Designing a minibinder for a bacterial aminotransferase-fold enzyme

Target, a bacterial pyridoxal phosphate-dependent enzyme of the aminotransferase class I/II fold, or possibly one domain of it: MARPTRILLADDVALPETLAIYESFSKKRELMIARTRAMGMHLDREPDGTFYCFVSLRDLPEPLTDGMAFFRAALEKKVICVPGRFFDVNPGQRRAPHWSRFRQYVRLSFGPEIAEVERGLDRLEAMIREA

Starting binder, 79 residues: QSLREKLREVIPEFFKALREEGPIPDFSSEDDMEAVMKRFEGSSELISAFRRVLEEDSDAVLFFDESDLVILARVLMQL

Here is the predicted structure of the unmutated complex.
């Protein structure tokens, strides 16, 4: 017996739009993984169905090893990412105010169209080479 | 509706909220006040650059989504 919600979400019926969205994100995910690694970034875990990459900056040229510095430099190249520092939960504030487990990380969500994603990756690559 | 279209609807309110949140924190120590003032100085430059990129550069690449706006506000205020 199918409920109206179940029919709209039925696993045995794939809508063309749903498949197109999935394939578009799969192509962008592969691009992001390959290009970020080629720039010298590291993924602790490959994205698997997620819409972002959480990448380590530890092997980039200084000062780009710092997520805030990376954010500022990327902004100068018209690229906006999310510094990883603020994804660390620090209840009770038992660590120094500037310490973060993810200080050397950024998050790159890849919702933009693939041509826009490529443009952003080209700018980040140039930024890193010029450092 | 694309992320950029959603941002255009909320960008003015986003920057208004940032300015209203930041001008005079209630601090218990002189060291905390100095640290906050340094963060606000840096945030002013970042806020201006971030606003310019979002409002003026149609070719900017946004590697974030709307769920990141709270975190980006903290970045811009260096909280």
């Amino acid at each position: 017996m199918a409920r109206p919600t179940r029919i709209l979400l039925a696993d045995d019926v794939a809508l063309p739009e749903t498949l197109a969205i999935y394939e578009s994100f799969s192509k962008k995910r592969e691009l992001m993984i390959a290009r970020t690694r080629a720039m010298g970034m590291h993924l602790d875990r490959e994205p698997d169905g997620t819409f972002y990459c959480f990448v380590s900056l530890r092997d980039l040229p200084e000062p780009l090893t710092d997520g805030m510095a990376f954010f500022r430099a990327a902004l100068e190249k018209k690229v906006i990412c999310v510094p990883g520092r603020f994804f660390d939960v620090n209840p009770g504030q038992r660590r120094a105010p500037h310490w973060s487990r993810f200080r050397q990380y950024v998050r790159l969500s890849f919702g933009p169209e693939i041509a826009e994603v490529e443009r952003g990756l080209d700018r980040l690559e140039a930024m890193i080479r010029e450092a | 509706q694309s992320l950029r279209e959603k941002l255009r609807e909320v960008i003015p309110e986003f920057f208004k909220a940032l300015r209203e949140e930041g001008p005079i924190p209630d601090f218990s120590s002189e060291d905390d006040m100095e640290a906050v003032m340094k963060r606000f100085e840096g945030s002013s430059e970042l806020i201006s650059a971030f606003r310019r990129v979002l409002e003026e550069d149609s070719d900017a690449v946004l590697f974030f989504d709307e769920s990141d706006l709270v975190i980006l506000a903290r970045v811009l205020m260096q909280l």

The target site includes a largely nonpolar loop from Lys78 to Pro83, helical residues Phe71, Leu75 and Phe86, a strand bearing Arg107 and Ser109, and a helix bearing Arg119 and Arg123. All structures and binding effects described here are computed, not measured.

Replacements are always in the binder. Each variant is compared with the parent sequence, the best design so far, and its replacements are kept only where stated.

1. What happens with tryptophan in place of Asp57, a loop residue salt-bridged to target Lys78, and tyrosine in place of Asp65, which grazes target Ser109? Result: The variant is predicted to bind worse. Trp57 only brushes target Leu75, while Tyr65 meets target Met1 and Ser109 and hydrogen-bonds to the Phe51 backbone. The binder also shifts position, obscuring the cause.

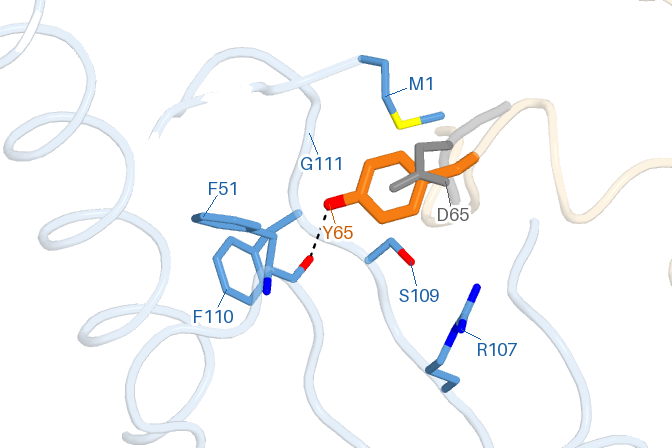
Tyrosine in place of Asp65 near target Met1, Phe51 and Ser109, with the old side chain gray, the new one orange and target residues blue. Here and below, any dashes link polar atoms that lie close in one sampled model; the discussion ignores those that don't recur across predictions.

2. Loop residue Val61 forms backbone hydrogen bonds with target Lys78 and Ile80, and Phe64 rests on that isoleucine. How do phenylalanine in place of Val61 and histidine in place of Phe64 fare? Result: They greatly underperform in silico. No reliable binding arrangement emerges, possibly because position 61 lacks room for a ring, though either replacement could be responsible.

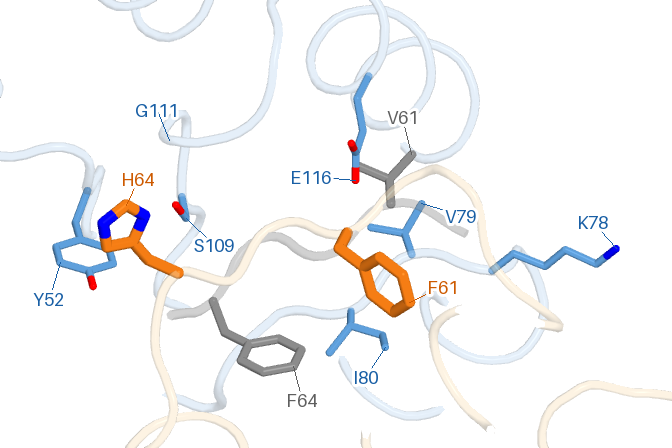
Phenylalanine in place of Val61 and histidine in place of Phe64, near target Lys78 and Ile80.

3. What about valine in place of Leu46, which touches target Phe71 from helix 3, and tyrosine in place of Arg74, which touches target Phe86 from helix 4? Result: Predicted binding is essentially unchanged. Val46 has no stable target contact, while Tyr74 still meets target Phe86, suggesting some latitude at both positions.

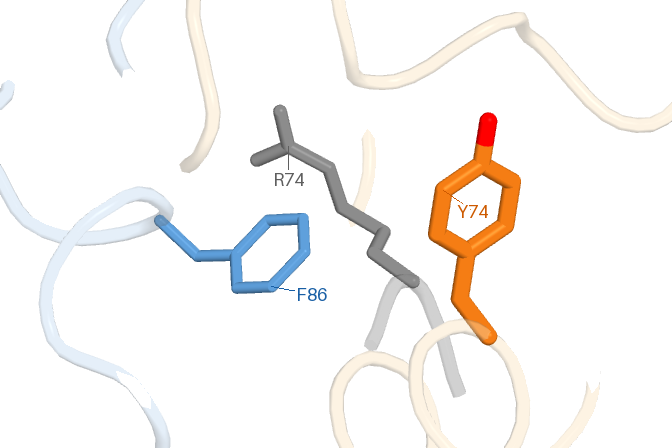
Tyrosine in place of Arg74, beside target Phe86.

4. Loop residue Asp59 forms salt bridges with target Lys78 and Arg123, while terminal Leu79 grazes target Arg85 and Phe86. What follows from isoleucine in place of Asp59 and methionine in place of Leu79? Result: The pair is predicted to impair binding severely. The binder cannot be placed with confidence, and losing a negative charge beside basic residues is one plausible cause.

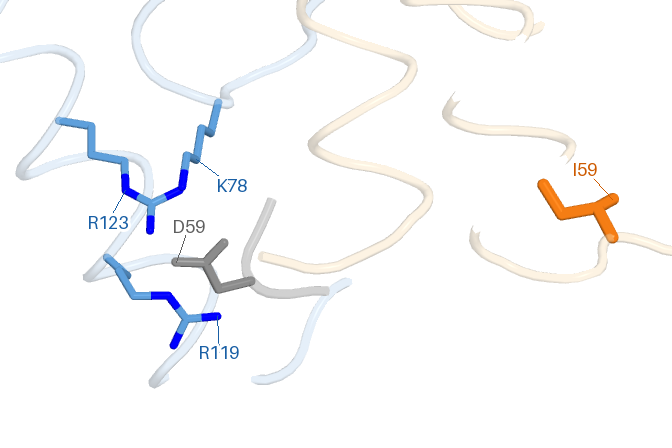
Isoleucine in place of Asp59, overlaid on the parent's pose near target Lys78, Arg119 and Arg123.

5. How does proline in place of Asp59, the same salt-bridging residue, do alone? Result: It is expected to hurt. Pro59 lies against target Lys78 and keeps a backbone hydrogen bond to target Arg123, but forms no salt bridges, which suggests that the charge matters.

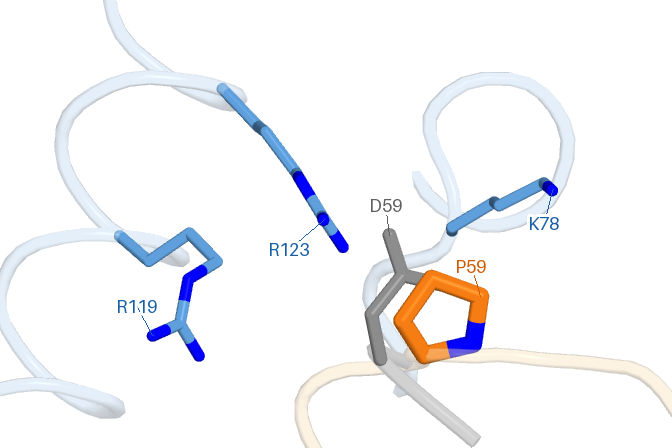
Proline in place of Asp59, near target Lys78, Arg119 and Arg123.

6. Val75 in helix 4 sits against target Met68, Phe71, Pro83 and Phe86. What does alanine in place of Val75 do? Result: It is predicted to improve binding and enters the parent sequence. Ala75 keeps these partners except Met68. Binder Leu72 moves from target Val82 to Phe71, and binder Leu3 and Arg4 reach target Ile80 and Leu75, respectively. A smaller side chain may let the helices settle more snugly.

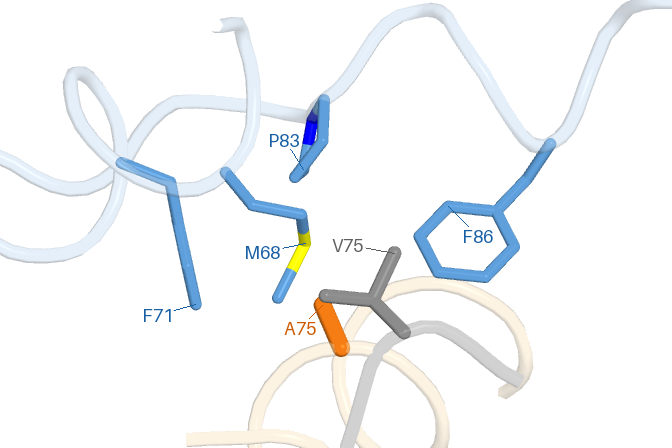
Alanine in place of Val75, among target Met68, Phe71, Pro83 and Phe86.

7. What comes of phenylalanine in place of Leu62, a loop residue on target Ile80, and leucine in place of Ala75, which meets target Phe71, Pro83 and Phe86? Result: This variant is predicted to bind far worse. Both positions keep their partners, and Leu75 adds target Met68. Given alanine's advantage over valine, bulk at 75 is the likelier culprit, though it is not isolated here.

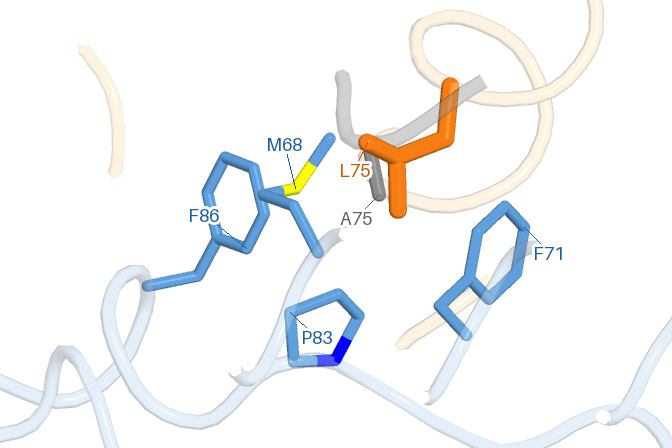
Leucine in place of Ala75, among target Met68, Phe71, Pro83 and Phe86.

8. Arg74 still leans on target Phe86. What is the effect of tyrosine in place of Arg74 by itself? Result: The variant roughly matches its parent in silico. Tyr74 touches the same ring, so either side chain seems able to cover it.

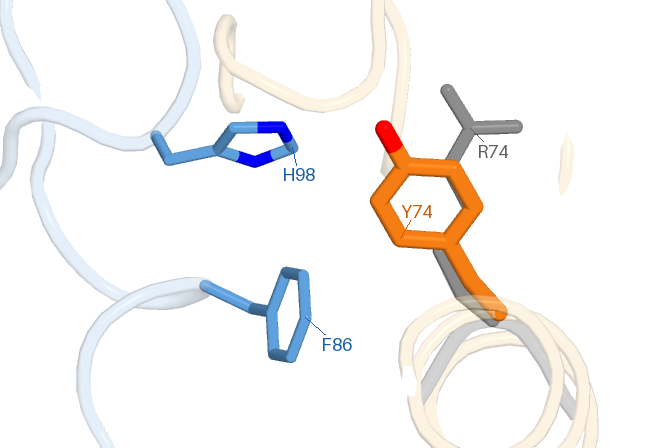
Tyrosine in place of Arg74, near target Phe86 and His98.

9. Leu62 contacts target Ile80, and Leu76 in helix 4 contacts target Phe71. How do tryptophan in place of Leu62 and valine in place of Leu76 perform? Result: The variant outperforms the parent sequence in silico, and both replacements are kept. Trp62 stays on target Ile80, while Val76 only skims target Phe71. Binder Leu7 reaches target Leu75 and Ile80, and binder Asp68 gains a hydrogen bond to target Ser109. The broad indole may cover the loop better, or the shorter valine may ease the fit.

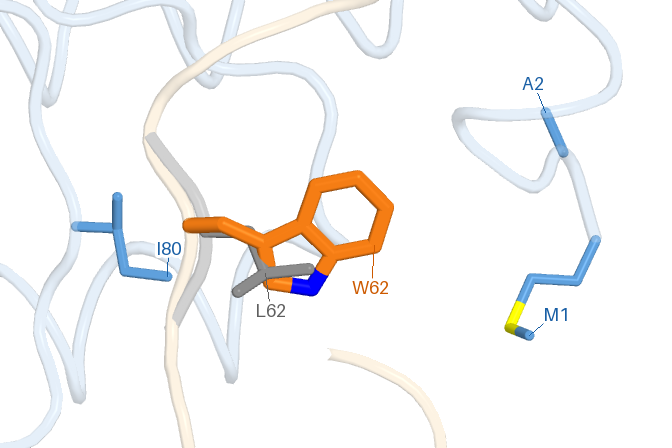
Tryptophan in place of Leu62, near target Met1, Ala2 and Ile80.

10. Loop residue Phe63 nestles among target Met32, Val79, Leu108, Val117 and Leu121, while Glu66 in helix 4 has no lasting target contact. What happens with glutamine in place of Phe63 and asparagine in place of Glu66? Result: They are expected to hurt greatly. Gln63 hydrogen-bonds to the target backbone at Ile80 and Ser109, but the nonpolar packing disappears. A polar amide probably suits this greasy pocket poorly, although Asn66 may contribute.

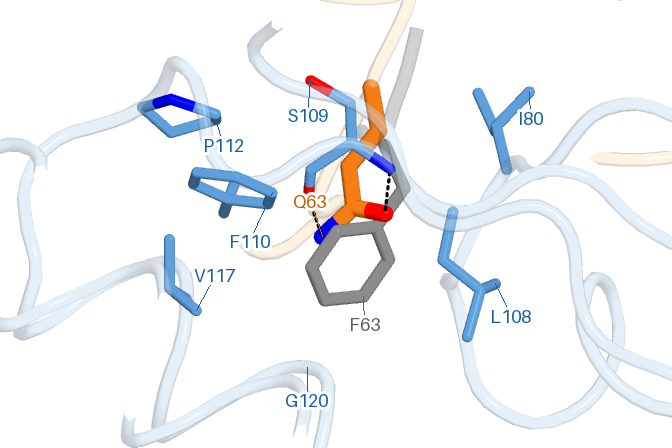
Glutamine in place of Phe63, near target Ile80, Leu108, Ser109 and Val117.

11. In that same pocket, what about leucine in place of Phe63? Result: Predicted binding holds about steady. Leu63 retains packing only with target Val79, but preserves the backbone pairing with target Ile80 and Ser109. Nonpolar character and backbone pairing may matter more than filling the pocket.

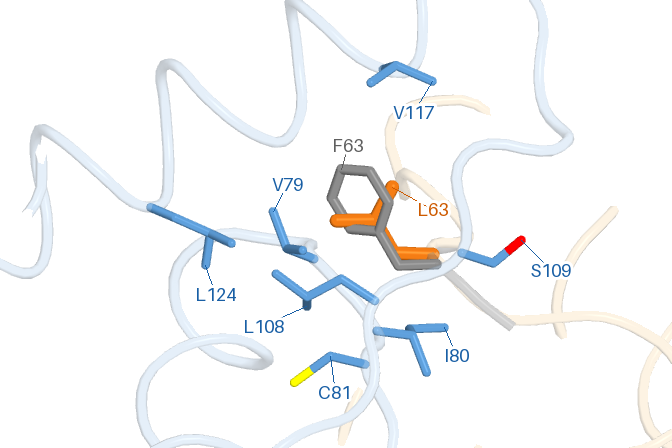
Leucine in place of Phe63, near target Val79, Ile80 and Ser109.

12. Asp59 pairs with target Arg123, while Asp68 in helix 4 touches target Val82, salt-bridges to Arg107 and hydrogen-bonds to Ser109. How do glycine in place of Asp59 and histidine in place of Asp68 fare? Result: Together they are predicted to impair binding. Gly59 keeps just a backbone hydrogen bond to target Arg123, and His68 scarcely reaches target Arg107. The lost charge pairs are a likely cause, their shares unknown.

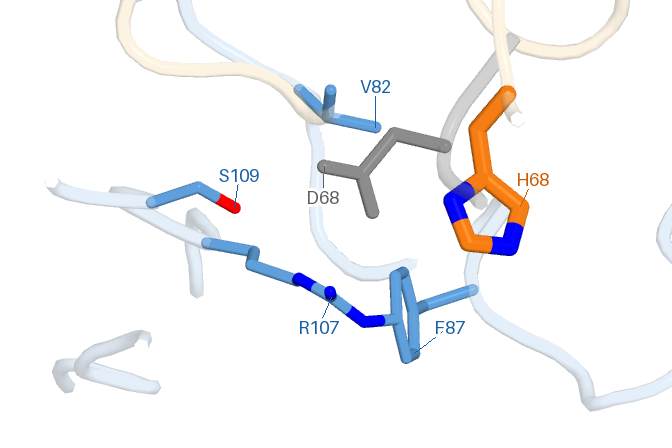
Histidine in place of Asp68, near target Val82, Arg107 and Ser109.

13. Leu3 in helix 1 touches target Leu75, Lys78 and Ile80, and Val61 lies against target Gly120. What do methionine in place of Leu3 and tryptophan in place of Val61 bring? Result: The variant underperforms by a wide margin in silico. Met3 retains only target Ile80. Trp61 keeps its backbone bonds and adds target Glu116, while binder Phe63 loses target Val117. Crowding at 61 would fit variant 2, but reduced packing at position 3 could also matter.

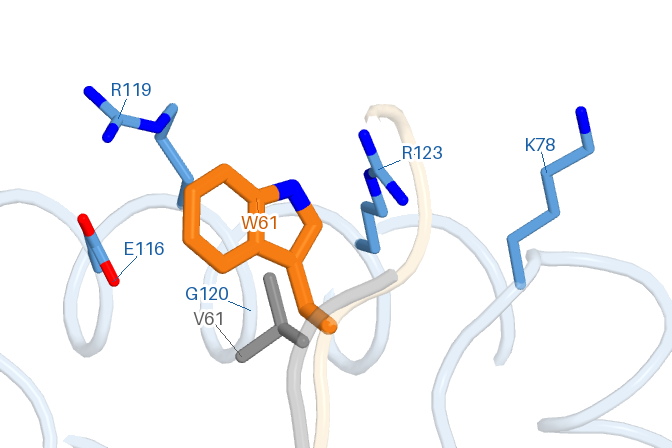
Tryptophan in place of Val61, near target Lys78, Glu116 and Gly120.

14. What follows from arginine in place of Met37, a helix 2 residue without a consistent target partner, and glutamine in place of Asp57, which salt-bridges to target Lys78? Result: The variant is predicted to bind better and becomes the parent sequence. Neither new residue holds a target contact, so the contacts do not explain the gain, though that salt bridge appears dispensable.

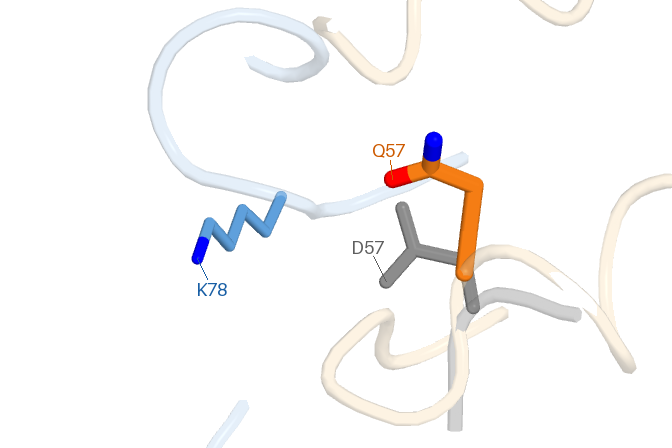
Glutamine in place of Asp57, near target Lys78.

15. Glu30 in helix 2 brushes target Asn90, and Asp68 engages target Val82, Arg107 and Ser109. What about aspartate in place of Glu30 and tyrosine in place of Asp68? Result: Much worse binding is predicted. Asp30 has no stable target contact. Tyr68 touches and hydrogen-bonds to target Arg107, but loses the salt bridge and the other partners. As in variant 12, a compact acid seems better suited there, though again two positions change.

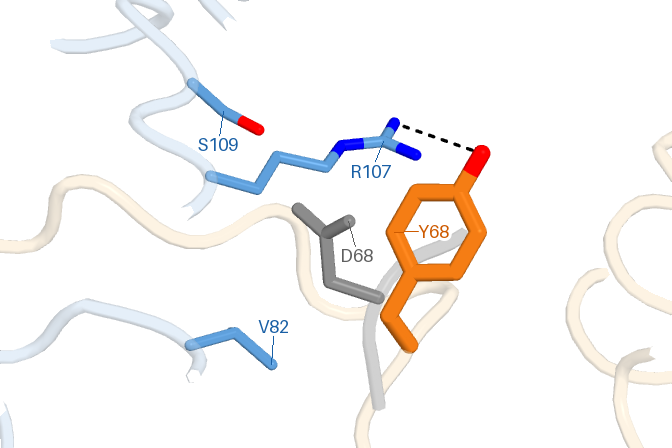
Tyrosine in place of Asp68, near target Val82, Arg107 and Ser109.

16. Loop residue Ala60 lightly touches target Lys78 and Arg123. What does leucine in place of Ala60 do? Result: It is expected to hurt severely. Leu60 settles on target Lys78 and Ile80, both of which binder Leu3 loses, and binder Arg4 leaves target Leu75. The larger side chain apparently displaces helix 1.

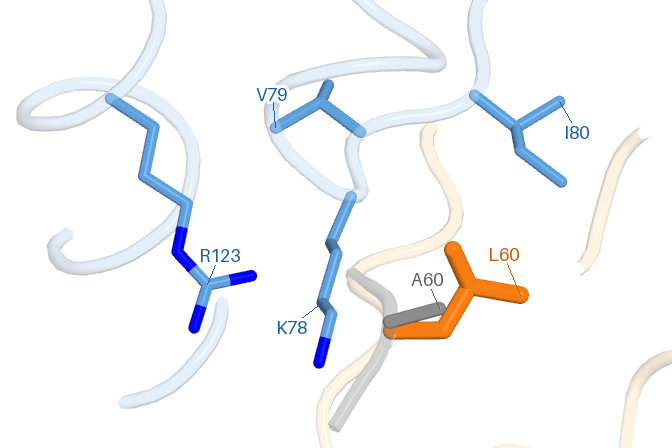
Leucine in place of Ala60, near target Lys78, Ile80 and Arg123.

17. Leu72 in helix 4 rests against target Phe71 and Ile80. How does valine in place of Leu72 perform? Result: It is predicted to impair binding sharply. Val72 only grazes these residues and target Cys81 and Val82, probably because it is too short to pack firmly.

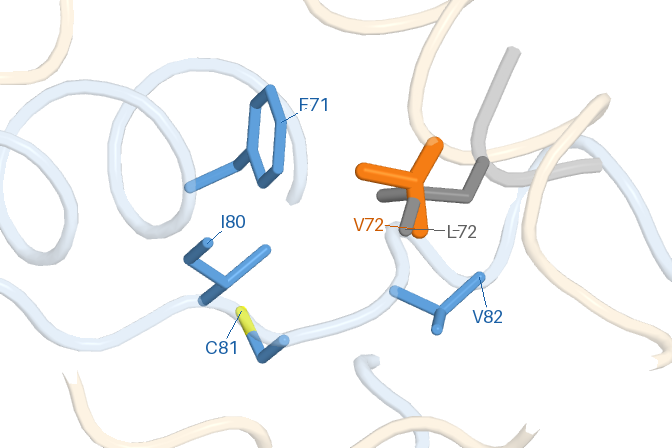
Valine in place of Leu72, near target Phe71, Ile80, Cys81 and Val82.

The best design is variant 14, which carries Arg37, Gln57, Trp62, Ala75 and Val76 and is predicted to bind far better than the start: QSLREKLREVIPEFFKALREEGPIPDFSSEDDMEAVRKRFEGSSELISAFRRVLEEQSDAVWFFDESDLVILARAVMQL

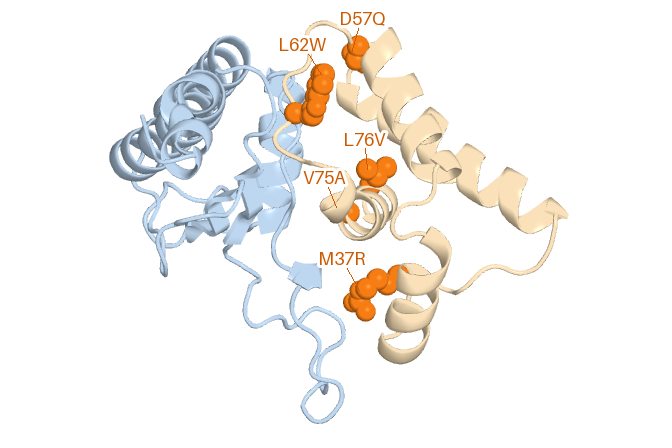
The final complex, with the target pale blue, the binder pale orange and side chains that differ from the start as orange spheres.

The predictions favor a binder loop whose backbone, at positions 61 and 63, pairs with target Lys78, Ile80 and Ser109. They favor a nonpolar residue at 63, either phenylalanine or leucine, and aspartates at 59 and 68 facing target Arg123 and Arg107. In helix 4, they prefer leucine's reach at 72 and alanine's small size at 75, while 74 accepts arginine or tyrosine. Tryptophan at 62, over target Ile80, is favored together with valine at 76, as is arginine at 37 together with glutamine at 57.

Single replacements argue against proline at 59, leucine at 60 and valine at 72. With less certainty, paired replacements suggest also avoiding aromatic bulk at 61, a polar side chain at 63, loss of the acid at 68 and a large residue at 75.